The target is a HEAT repeat domain-containing protein from the Terrabacteria group.

Target sequence: MYEKVDEVLSENSSDNYFFDDEFLYVRELLSGFTENDWKDLTHNLKNKEDKYKIRLAYCIDEETGMNGFNVLLELLHENDEVVEYALDSLRSFDGEPYKNLIISDMSIIGKAENLLKNASLPVKRILEAFLQQNK

Starting antibody Fv, with its heavy chain (HC) and light chain (LC) each numbered sequentially: VH: EVQLVQSGAEVKKPGASVKVSCKASGYTFTDNDIHWVRQAPGQGLEWIGYIMPKYGFATYARKFQGRVTMTADTSTSTVYMELSSLRSEDTAVYYCARQLDSSDSGFAYWGQGTLVTVSS VL: DVQVTQSPSSLSASVGDRVTITCRSSQSIVRLNGKIYISWYLHKPGKAPQLLIYENSNRASGVPDRFSGSGSGTDFTLTISSLQPEDFATYYCQQHLRGIWTFGQGTKVEIK

The two are predicted to dock like this:
Amino acid sequence: MYEKVDEVLSENSSDNYFFDDEFLYVRELLSGFTENDWKDLTHNLKNKEDKYKIRLAYCIDEETGMNGFNVLLELLHENDEVVEYALDSLRSFDGEPYKNLIISDMSIIGKAENLLKNASLPVKRILEAFLQQNK
Amino acid sequence: EVQLVQSGAEVKKPGASVKVSCKASGYTFTDNDIHWVRQAPGQGLEWIGYIMPKYGFATYARKFQGRVTMTADTSTSTVYMELSSLRSEDTAVYYCARQLDSSDSGFAYWGQGTLVTVSS
Amino acid sequence: DVQVTQSPSSLSASVGDRVTITCRSSQSIVRLNGKIYISWYLHKPGKAPQLLIYENSNRASGVPDRFSGSGSGTDFTLTISSLQPEDFATYYCQQHLRGIWTFGQGTKVEIK
């Protein structure tokens, strides 16, 4: 499973094709991930380009459980654009235990607040929704 | 020139299934997805779902989950949409459609339509 | 799923009139990159739909400049600045979010 996800995320497909259509195929593959697949993903993630990380963040939602949640948290250490996508996807993790983990981690909340200062209107709306959800 | 050519009209009884084909030409078949849209008489356009020929993966609108199956045959550049457990309200013109590939989400290319009539 | 609702359901107009059709989504469809995936179609009986506007405000190839799209958030409009005889048709908006496409119910533009 990891090899297939890695292949799709490494392709130079257009953003329209990926964000419109291809991401659902990646989500289907992620739903079949074993613990070894998650380990392979996280082991190799640091060395990937921002485009890869953005697409991965976009594909992760609460159906991936704690493994997906932890990947999104790791992506909060990346460039601002990656972080924006990771925070957007974290919005799907709005139940326990995730809500408590987000609220209790000042680095997560602080990251969102810092990005908000200079955000474009679409990003500002997402960051405000994220912060409101986790008050 | 991108072309989508569909199979001919069908007449079916309630409870049957119908399989409509859409043959694509003028582009690399696996580079783009095919959507299906229908219009019942006196009704608006209704999106059914899409298939990604590259992966053989399909997604369907909630209304059609469990009754629709889309498949692709890359050797003939043809997509199929099969709708089962037909009802009279499934009488419609069925279209296959493709997005313009590089810059938009709009359905720029359409097949000619296939009339499916469901009557007893 | 995101739903879109068109207004009005029908209208009567004369050649030369300015016509405005509204499409409202059940939730915001503006993406993080600022793009808005609202498309507008013209549909006449016996023909396939014709793409007019994509990504909210871009005219498709060959579409006259009397057609324009605009809007943000949940509210979007198609404007025909000076209605022509060939513009009497049914118009549909379409949104796309999270892999699901949804059409509005349509707006029929009839000769007055």

All structures and binding outcomes here are computed predictions, not experimental measurements.

## Step 1: HC 57, LC 32 and LC 55

The first step is HC Phe57→Arg + LC Leu32→Phe + LC Glu55→Ala. HC Phe57 lies against target Leu24, Tyr25 and Glu28, and LC Leu32 against target Tyr85, Asp88, Val123 and Ile126. LC Glu55 only grazes target Asn16.

When these mutations are introduced, the predicted complex is far weaker, and the starting design is kept. No reliable binding geometry emerges. Disturbing two largely hydrophobic patches is a plausible cause, but no single mutation can be blamed.

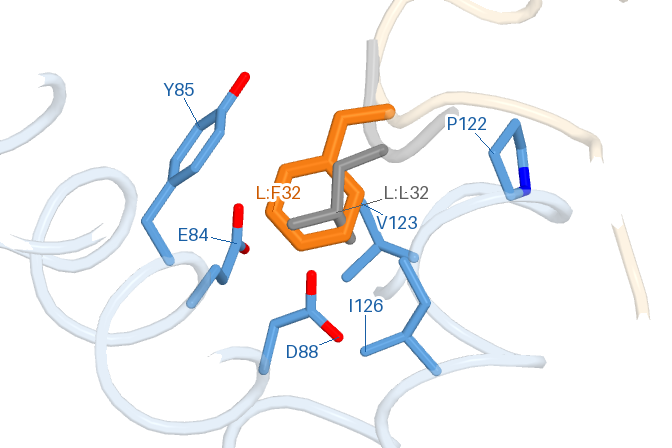
LC Leu32→Phe among target Glu84, Tyr85, Asp88, Pro122, Val123 and Ile126, with the old side chain gray, the new one orange and target residues blue. Here and below, any dashes link polar atoms that lie close in one sampled model; some don't hold up in repeat predictions, and the text doesn't count them.

## Step 2: LC 30

LC Val30→Gln replaces a small nonpolar CDR-L1 residue that rests on target Pro122.

The model reports impaired binding, and valine stays. LC Gln30 keeps the proline contact and hydrogen-bonds to target Arg125, while LC Arg31 and Lys35 gain hydrogen bonds to the target's Phe19 backbone and Asn16, respectively. These gains do not explain the loss; perhaps they fail to repay the cost of stripping water from the amide.

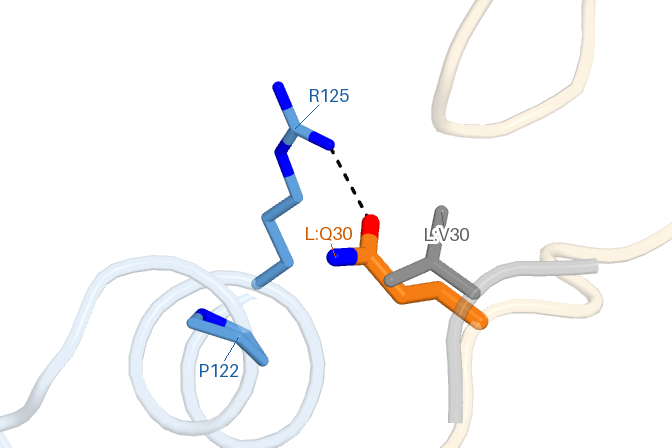
LC Val30→Gln beside target Pro122 and Arg125.

## Step 3: HC 57 and LC 99

HC Phe57→Tyr + LC Gly99→Ile adds a hydroxyl to the ring covering target Leu24, Tyr25 and Glu28, and a branched side chain where glycine skims target Asp20, Phe23 and Leu24.

In this event, affinity is expected to decrease sharply, and neither mutation is kept. The antibody cannot be placed with confidence. Isoleucine may lack room, or the hydroxyl may be poorly accommodated.

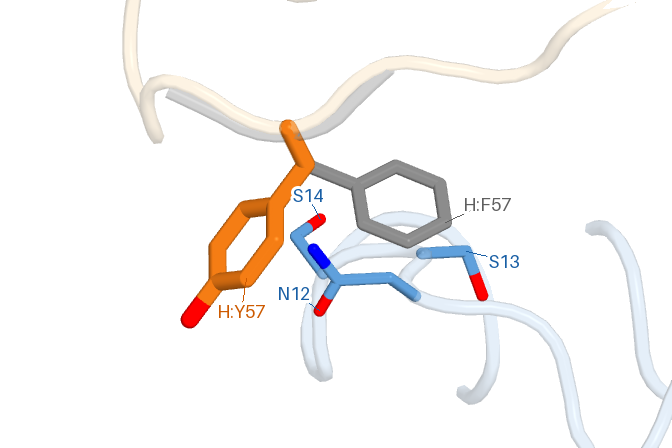
HC Phe57→Tyr with target Asn12, Ser13 and Ser14, the old binder superimposed on the new pose.

## Step 4: HC 103

HC Ser103→Thr adds a methyl group to a CDR-H3 residue whose backbone hydrogen-bonds to target Asn16.

With this mutation, predicted affinity stays about where it was, so serine remains. Threonine preserves the hydrogen bond, as suits an interaction made by the main chain, and also touches target Ser14. That added contact is apparently too small to matter.

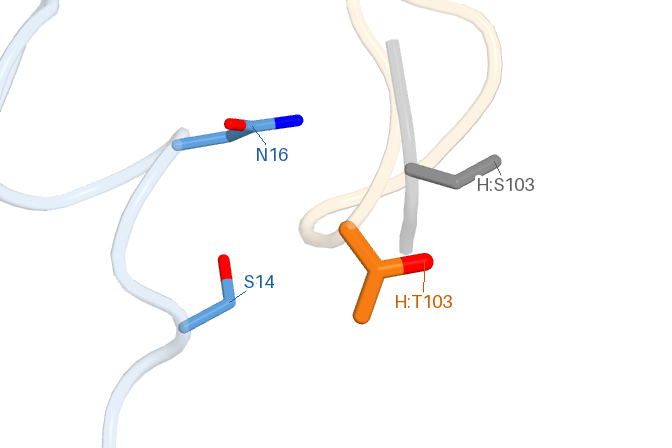
HC Ser103→Thr near target Ser14 and Asn16.

## Step 5: HC 52

HC Met52→Lys puts a positive charge in CDR-H2, where methionine nestles against target Tyr17, Asp21 and Glu22.

In this variant, the modelled interaction is strongly disfavoured, and methionine is retained. There is no dependable pose to inspect. Although the nearby acids seem to invite lysine, an ammonium group is costly to bury unless it meets them with suitable geometry, which may not be possible here.

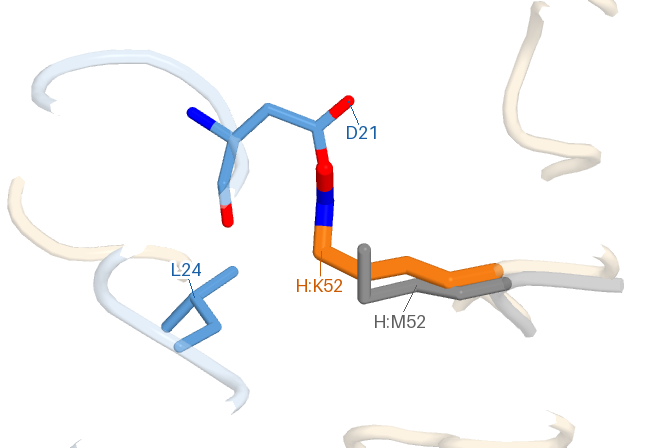
HC Met52→Lys with target Asp21 and Leu24, the old binder overlaid on the new pose.

## Step 6: HC 33 and LC 55

HC Asp33→Tyr + LC Glu55→Leu removes two acids. HC Asp33 hydrogen-bonds to target Tyr17 and presses against both that ring and the like-charged target Asp21. LC Glu55 brushes target Asn16.

After these mutations, the binder is predicted to hold on far more loosely than the best design so far, and both are dropped. The complex has no well-defined arrangement. Any relief of repulsion may be outweighed by tyrosine's bulk, although the loss of LC Glu55, shared with step 1, could also contribute.

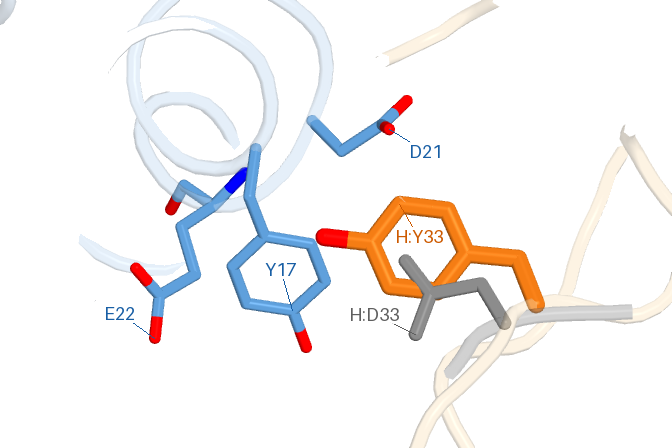
HC Asp33→Tyr beside target Tyr17, Asp21 and Glu22.

## Step 7: HC 103 and LC 36

In HC Ser103→Phe + LC Ile36→Asn, the outgoing serine makes a backbone hydrogen bond to target Asn16, while the isoleucine has no lasting target contact.

When the pair is introduced, the computed complex is tighter, making this the best design so far. HC Phe103 keeps the backbone bond and leans on target Tyr17, while LC Asn36 finds no steady partner on the target. Aromatic packing is a likely benefit, but an indirect effect of the asparagine on CDR-L1 cannot be excluded.

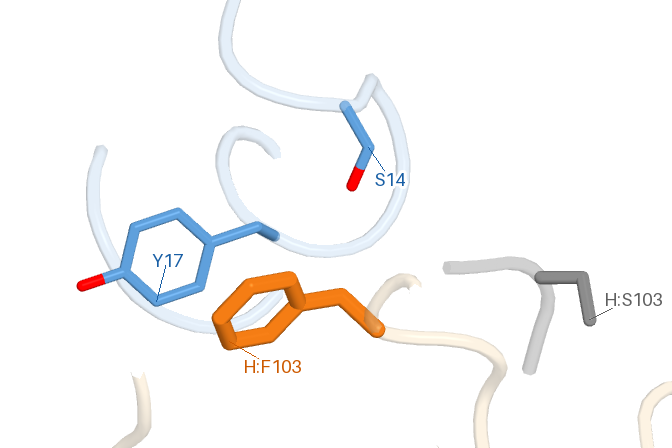
HC Ser103→Phe with target Ser14 and Tyr17, the old binder superimposed on the new pose.

## Step 8: HC 99

HC Gln99→Lys charges a CDR-H3 position that only just reaches target Asp20 and Asp21.

The model indicates impaired binding relative to the best design so far, and glutamine stays. Lysine forms salt bridges with both aspartates, so the contacts alone do not account for the result. Dehydrating the charges may cost more than pairing them returns.

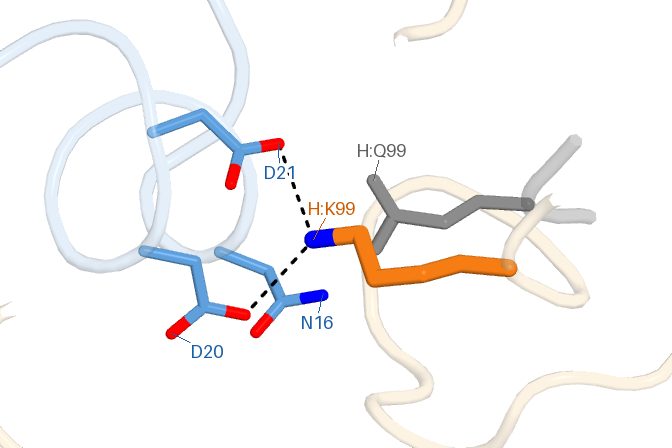
HC Gln99→Lys near target Asn16, Asp20 and Asp21.

## Step 9: LC 30

LC Val30→Leu lengthens the side chain resting on target Pro122 while keeping it nonpolar.

With this mutation, predicted affinity rises, and leucine is carried forward. It contacts both Pro122 and Arg125 of the target. Glutamine reaches the same residues in step 2 yet fares worse, which suggests that this surface rewards hydrocarbon packing over hydrogen bonding.

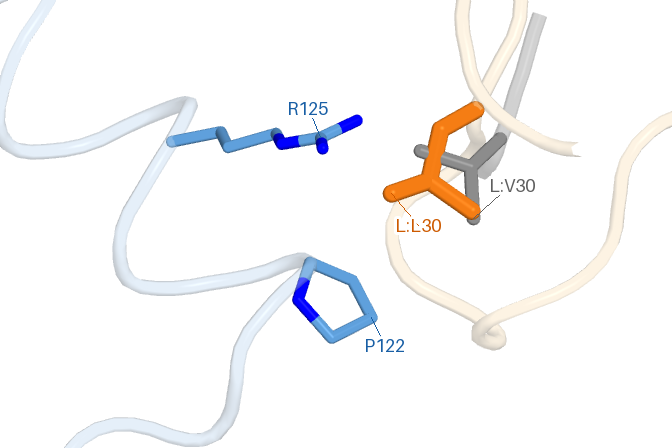
LC Val30→Leu beside target Pro122 and Arg125.

## Step 10: HC 32, HC 103 and LC 29

This step is HC Asn32→Tyr + HC Phe103→Asp + LC Ile29→Asp. Of the outgoing residues, only HC Phe103 steadily engages the target, at this stage through its backbone bond to Asn16.

In this variant, the interaction is predicted to be strongly disfavoured, and all three mutations are discarded. HC Asp103 keeps the bond and lies against target Asn16, while the other two still lack stable contacts. LC Leu30 moves from target Pro122 to Ile126, and HC Asp33 and Tyr50 lose their packing against target Tyr17 and Asp21, respectively. Such scattered changes may reflect distorted loops.

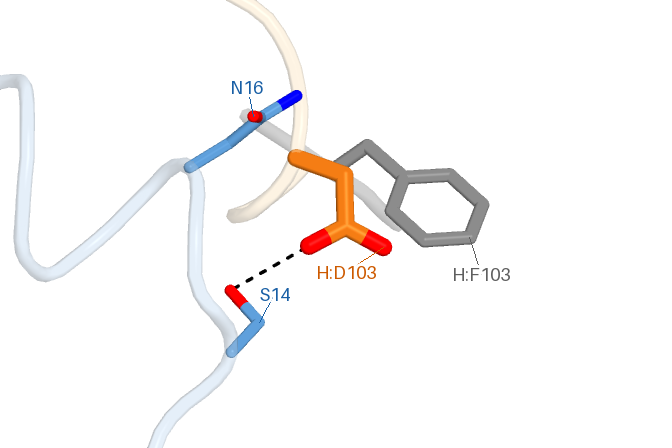
HC Phe103→Asp near target Ser14 and Asn16.

## Step 11: HC 103, LC 34 and LC 98

Next comes HC Phe103→Asp + LC Gly34→Ser + LC Arg98→Gln. Beforehand, HC Phe103 makes its backbone bond to target Asn16, LC Gly34 grazes target Pro122, and LC Arg98 in CDR-L3 forms a salt bridge with target Asp88.

After these mutations, the modelled binder holds on more tightly than the best design so far and replaces it. The pose shifts. LC Gln98 sits against target Phe23 and hydrogen-bonds to target Tyr58 and the Phe19 backbone. HC Asp103 hydrogen-bonds to target Ser14, and LC Ser34 lightly touches target Tyr58.

Elsewhere, LC Leu30 gains packing and a backbone bond with target Arg91. Target Asp21 now bonds to HC Tyr50 through its side chain instead of its backbone, and no longer crowds HC Asp33. The benefit probably comes from this overall reseating and cannot be assigned to one mutation. HC Asp103 also appears in step 10, with different companions and the opposite outcome.

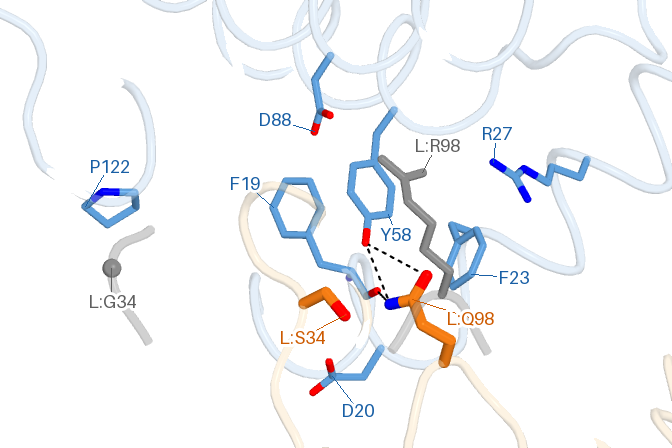
LC Arg98→Gln + LC Gly34→Ser with target Phe19, Asp20, Phe23, Arg27, Tyr58, Asp88 and Pro122.

## Step 12: HC 33 and LC 30

HC Asp33→Asn + LC Leu30→Gln introduces two amides. HC Asp33 touches and hydrogen-bonds to target Tyr17. LC Leu30 lies among target Arg91, Arg125 and Ile126, with its backbone bonded to Arg91.

When both are introduced, the predicted complex is weaker, and neither is kept. HC Asn33 scarcely reaches target Tyr17, LC Gln30 retains only the backbone bond, and HC Tyr50 loses its packing against target Asp21. LC Arg31 gains a salt bridge to target Asp88 and a hydrogen bond to target Ser89, which apparently do not compensate.

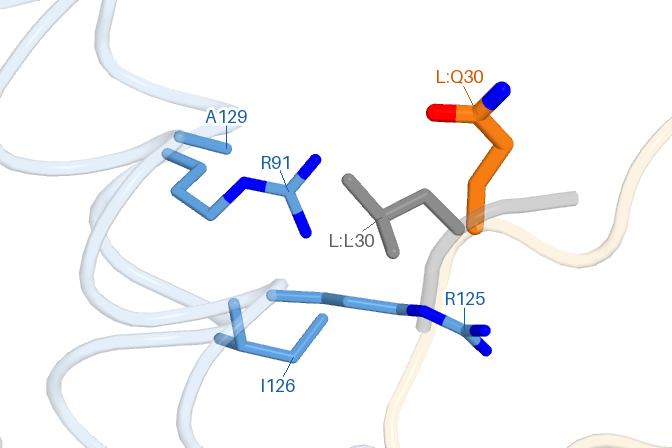
LC Leu30→Gln among target Arg91, Arg125, Ile126 and Ala129.

## Step 13: HC 57

HC Phe57→Leu exchanges the CDR-H2 ring spanning target Leu24, Tyr25 and Glu28 for a smaller aliphatic group.

The model reports impaired binding, so phenylalanine stays. Leucine covers target Leu24 and Tyr25 but misses Glu28. HC Tyr55 loses its hydrogen bond to target Glu11 and HC Tyr50 its packing against target Asp21, though LC Ser34 gains a bond to target Tyr58. The phenyl ring probably supplies reach and shape as well as hydrophobicity.

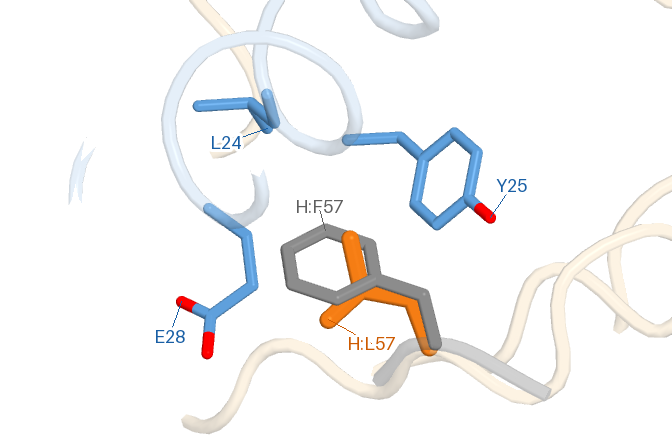
HC Phe57→Leu against target Leu24, Tyr25 and Glu28.

## Step 14: HC 54 and HC 57

HC Lys54→Tyr + HC Phe57→Ile replaces the salt-bridge partner of target Glu11 and the ring over target Leu24, Tyr25 and Glu28.

In this event, affinity is expected to decrease steeply, and the pair is rejected. No trustworthy pose is found. Losing the ion pair and the ring together may unseat CDR-H2.

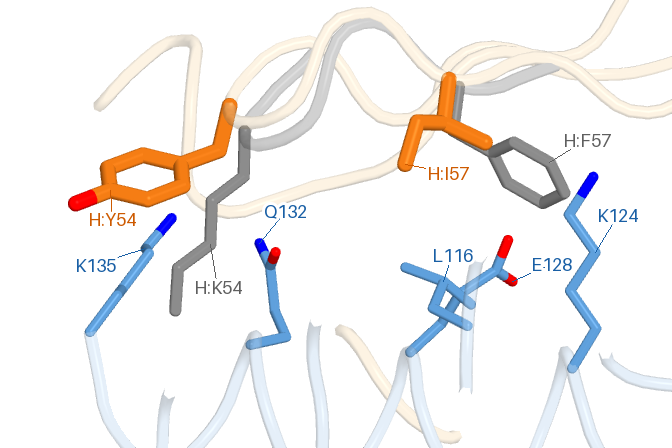
HC Phe57→Ile + HC Lys54→Tyr with target Leu116, Lys124, Glu128, Gln132 and Lys135, the old binder overlaid on the new pose.

## The resulting design

The best design overall comes from step 11 and is predicted to bind far better than the start, with a confidently modelled interface. It carries HC Ser103→Asp + LC Val30→Leu + LC Gly34→Ser + LC Ile36→Asn + LC Arg98→Gln.

Final sequence: VH: EVQLVQSGAEVKKPGASVKVSCKASGYTFTDNDIHWVRQAPGQGLEWIGYIMPKYGFATYARKFQGRVTMTADTSTSTVYMELSSLRSEDTAVYYCARQLDSDDSGFAYWGQGTLVTVSS VL: DVQVTQSPSSLSASVGDRVTITCRSSQSILRLNSKNYISWYLHKPGKAPQLLIYENSNRASGVPDRFSGSGSGTDFTLTISSLQPEDFATYYCQQHLQGIWTFGQGTKVEIK

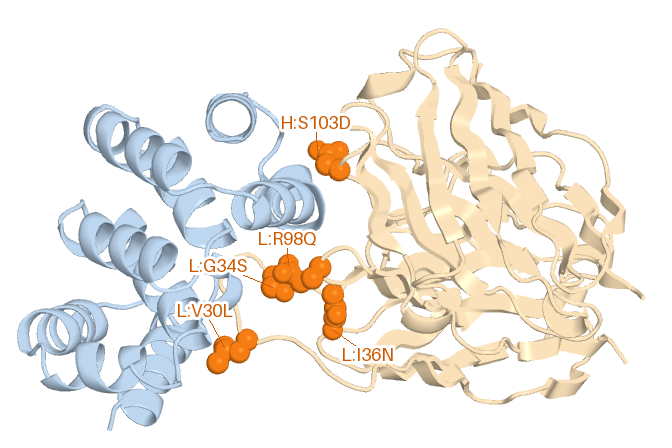
The whole final complex, with the target pale blue, the binder pale orange and side chains that differ from the start as orange spheres.

The predictions favour nonpolar side chains on two helical patches. HC Phe57 covers target Leu24, Tyr25 and Glu28. LC Leu30 and Leu32 cover the surface around target Tyr85, Arg91, Val123, Arg125 and Ile126. Single mutations support phenylalanine at HC 57, leucine at LC 30 and uncharged methionine at HC 52.

Around these patches, the favoured design places polar groups whose individual value is less certain. HC Lys54 and Tyr55 meet target Glu11, HC Asp33 meets target Tyr17, and HC Tyr50 and LC His96 meet target Asp21. LC Tyr37 bonds to target Asp20, and LC Gln98 to target Phe19 and Tyr58. HC 103 accepts varied side chains, depending on context.

The predictions argue against replacing HC Phe57, putting glutamine at LC 30, or placing lysine at HC 52 or HC 99 simply because acids lie nearby. For the target's acidic stretch from Asp20 to Glu22, they favour hydrogen bonds and close packing over added positive charge.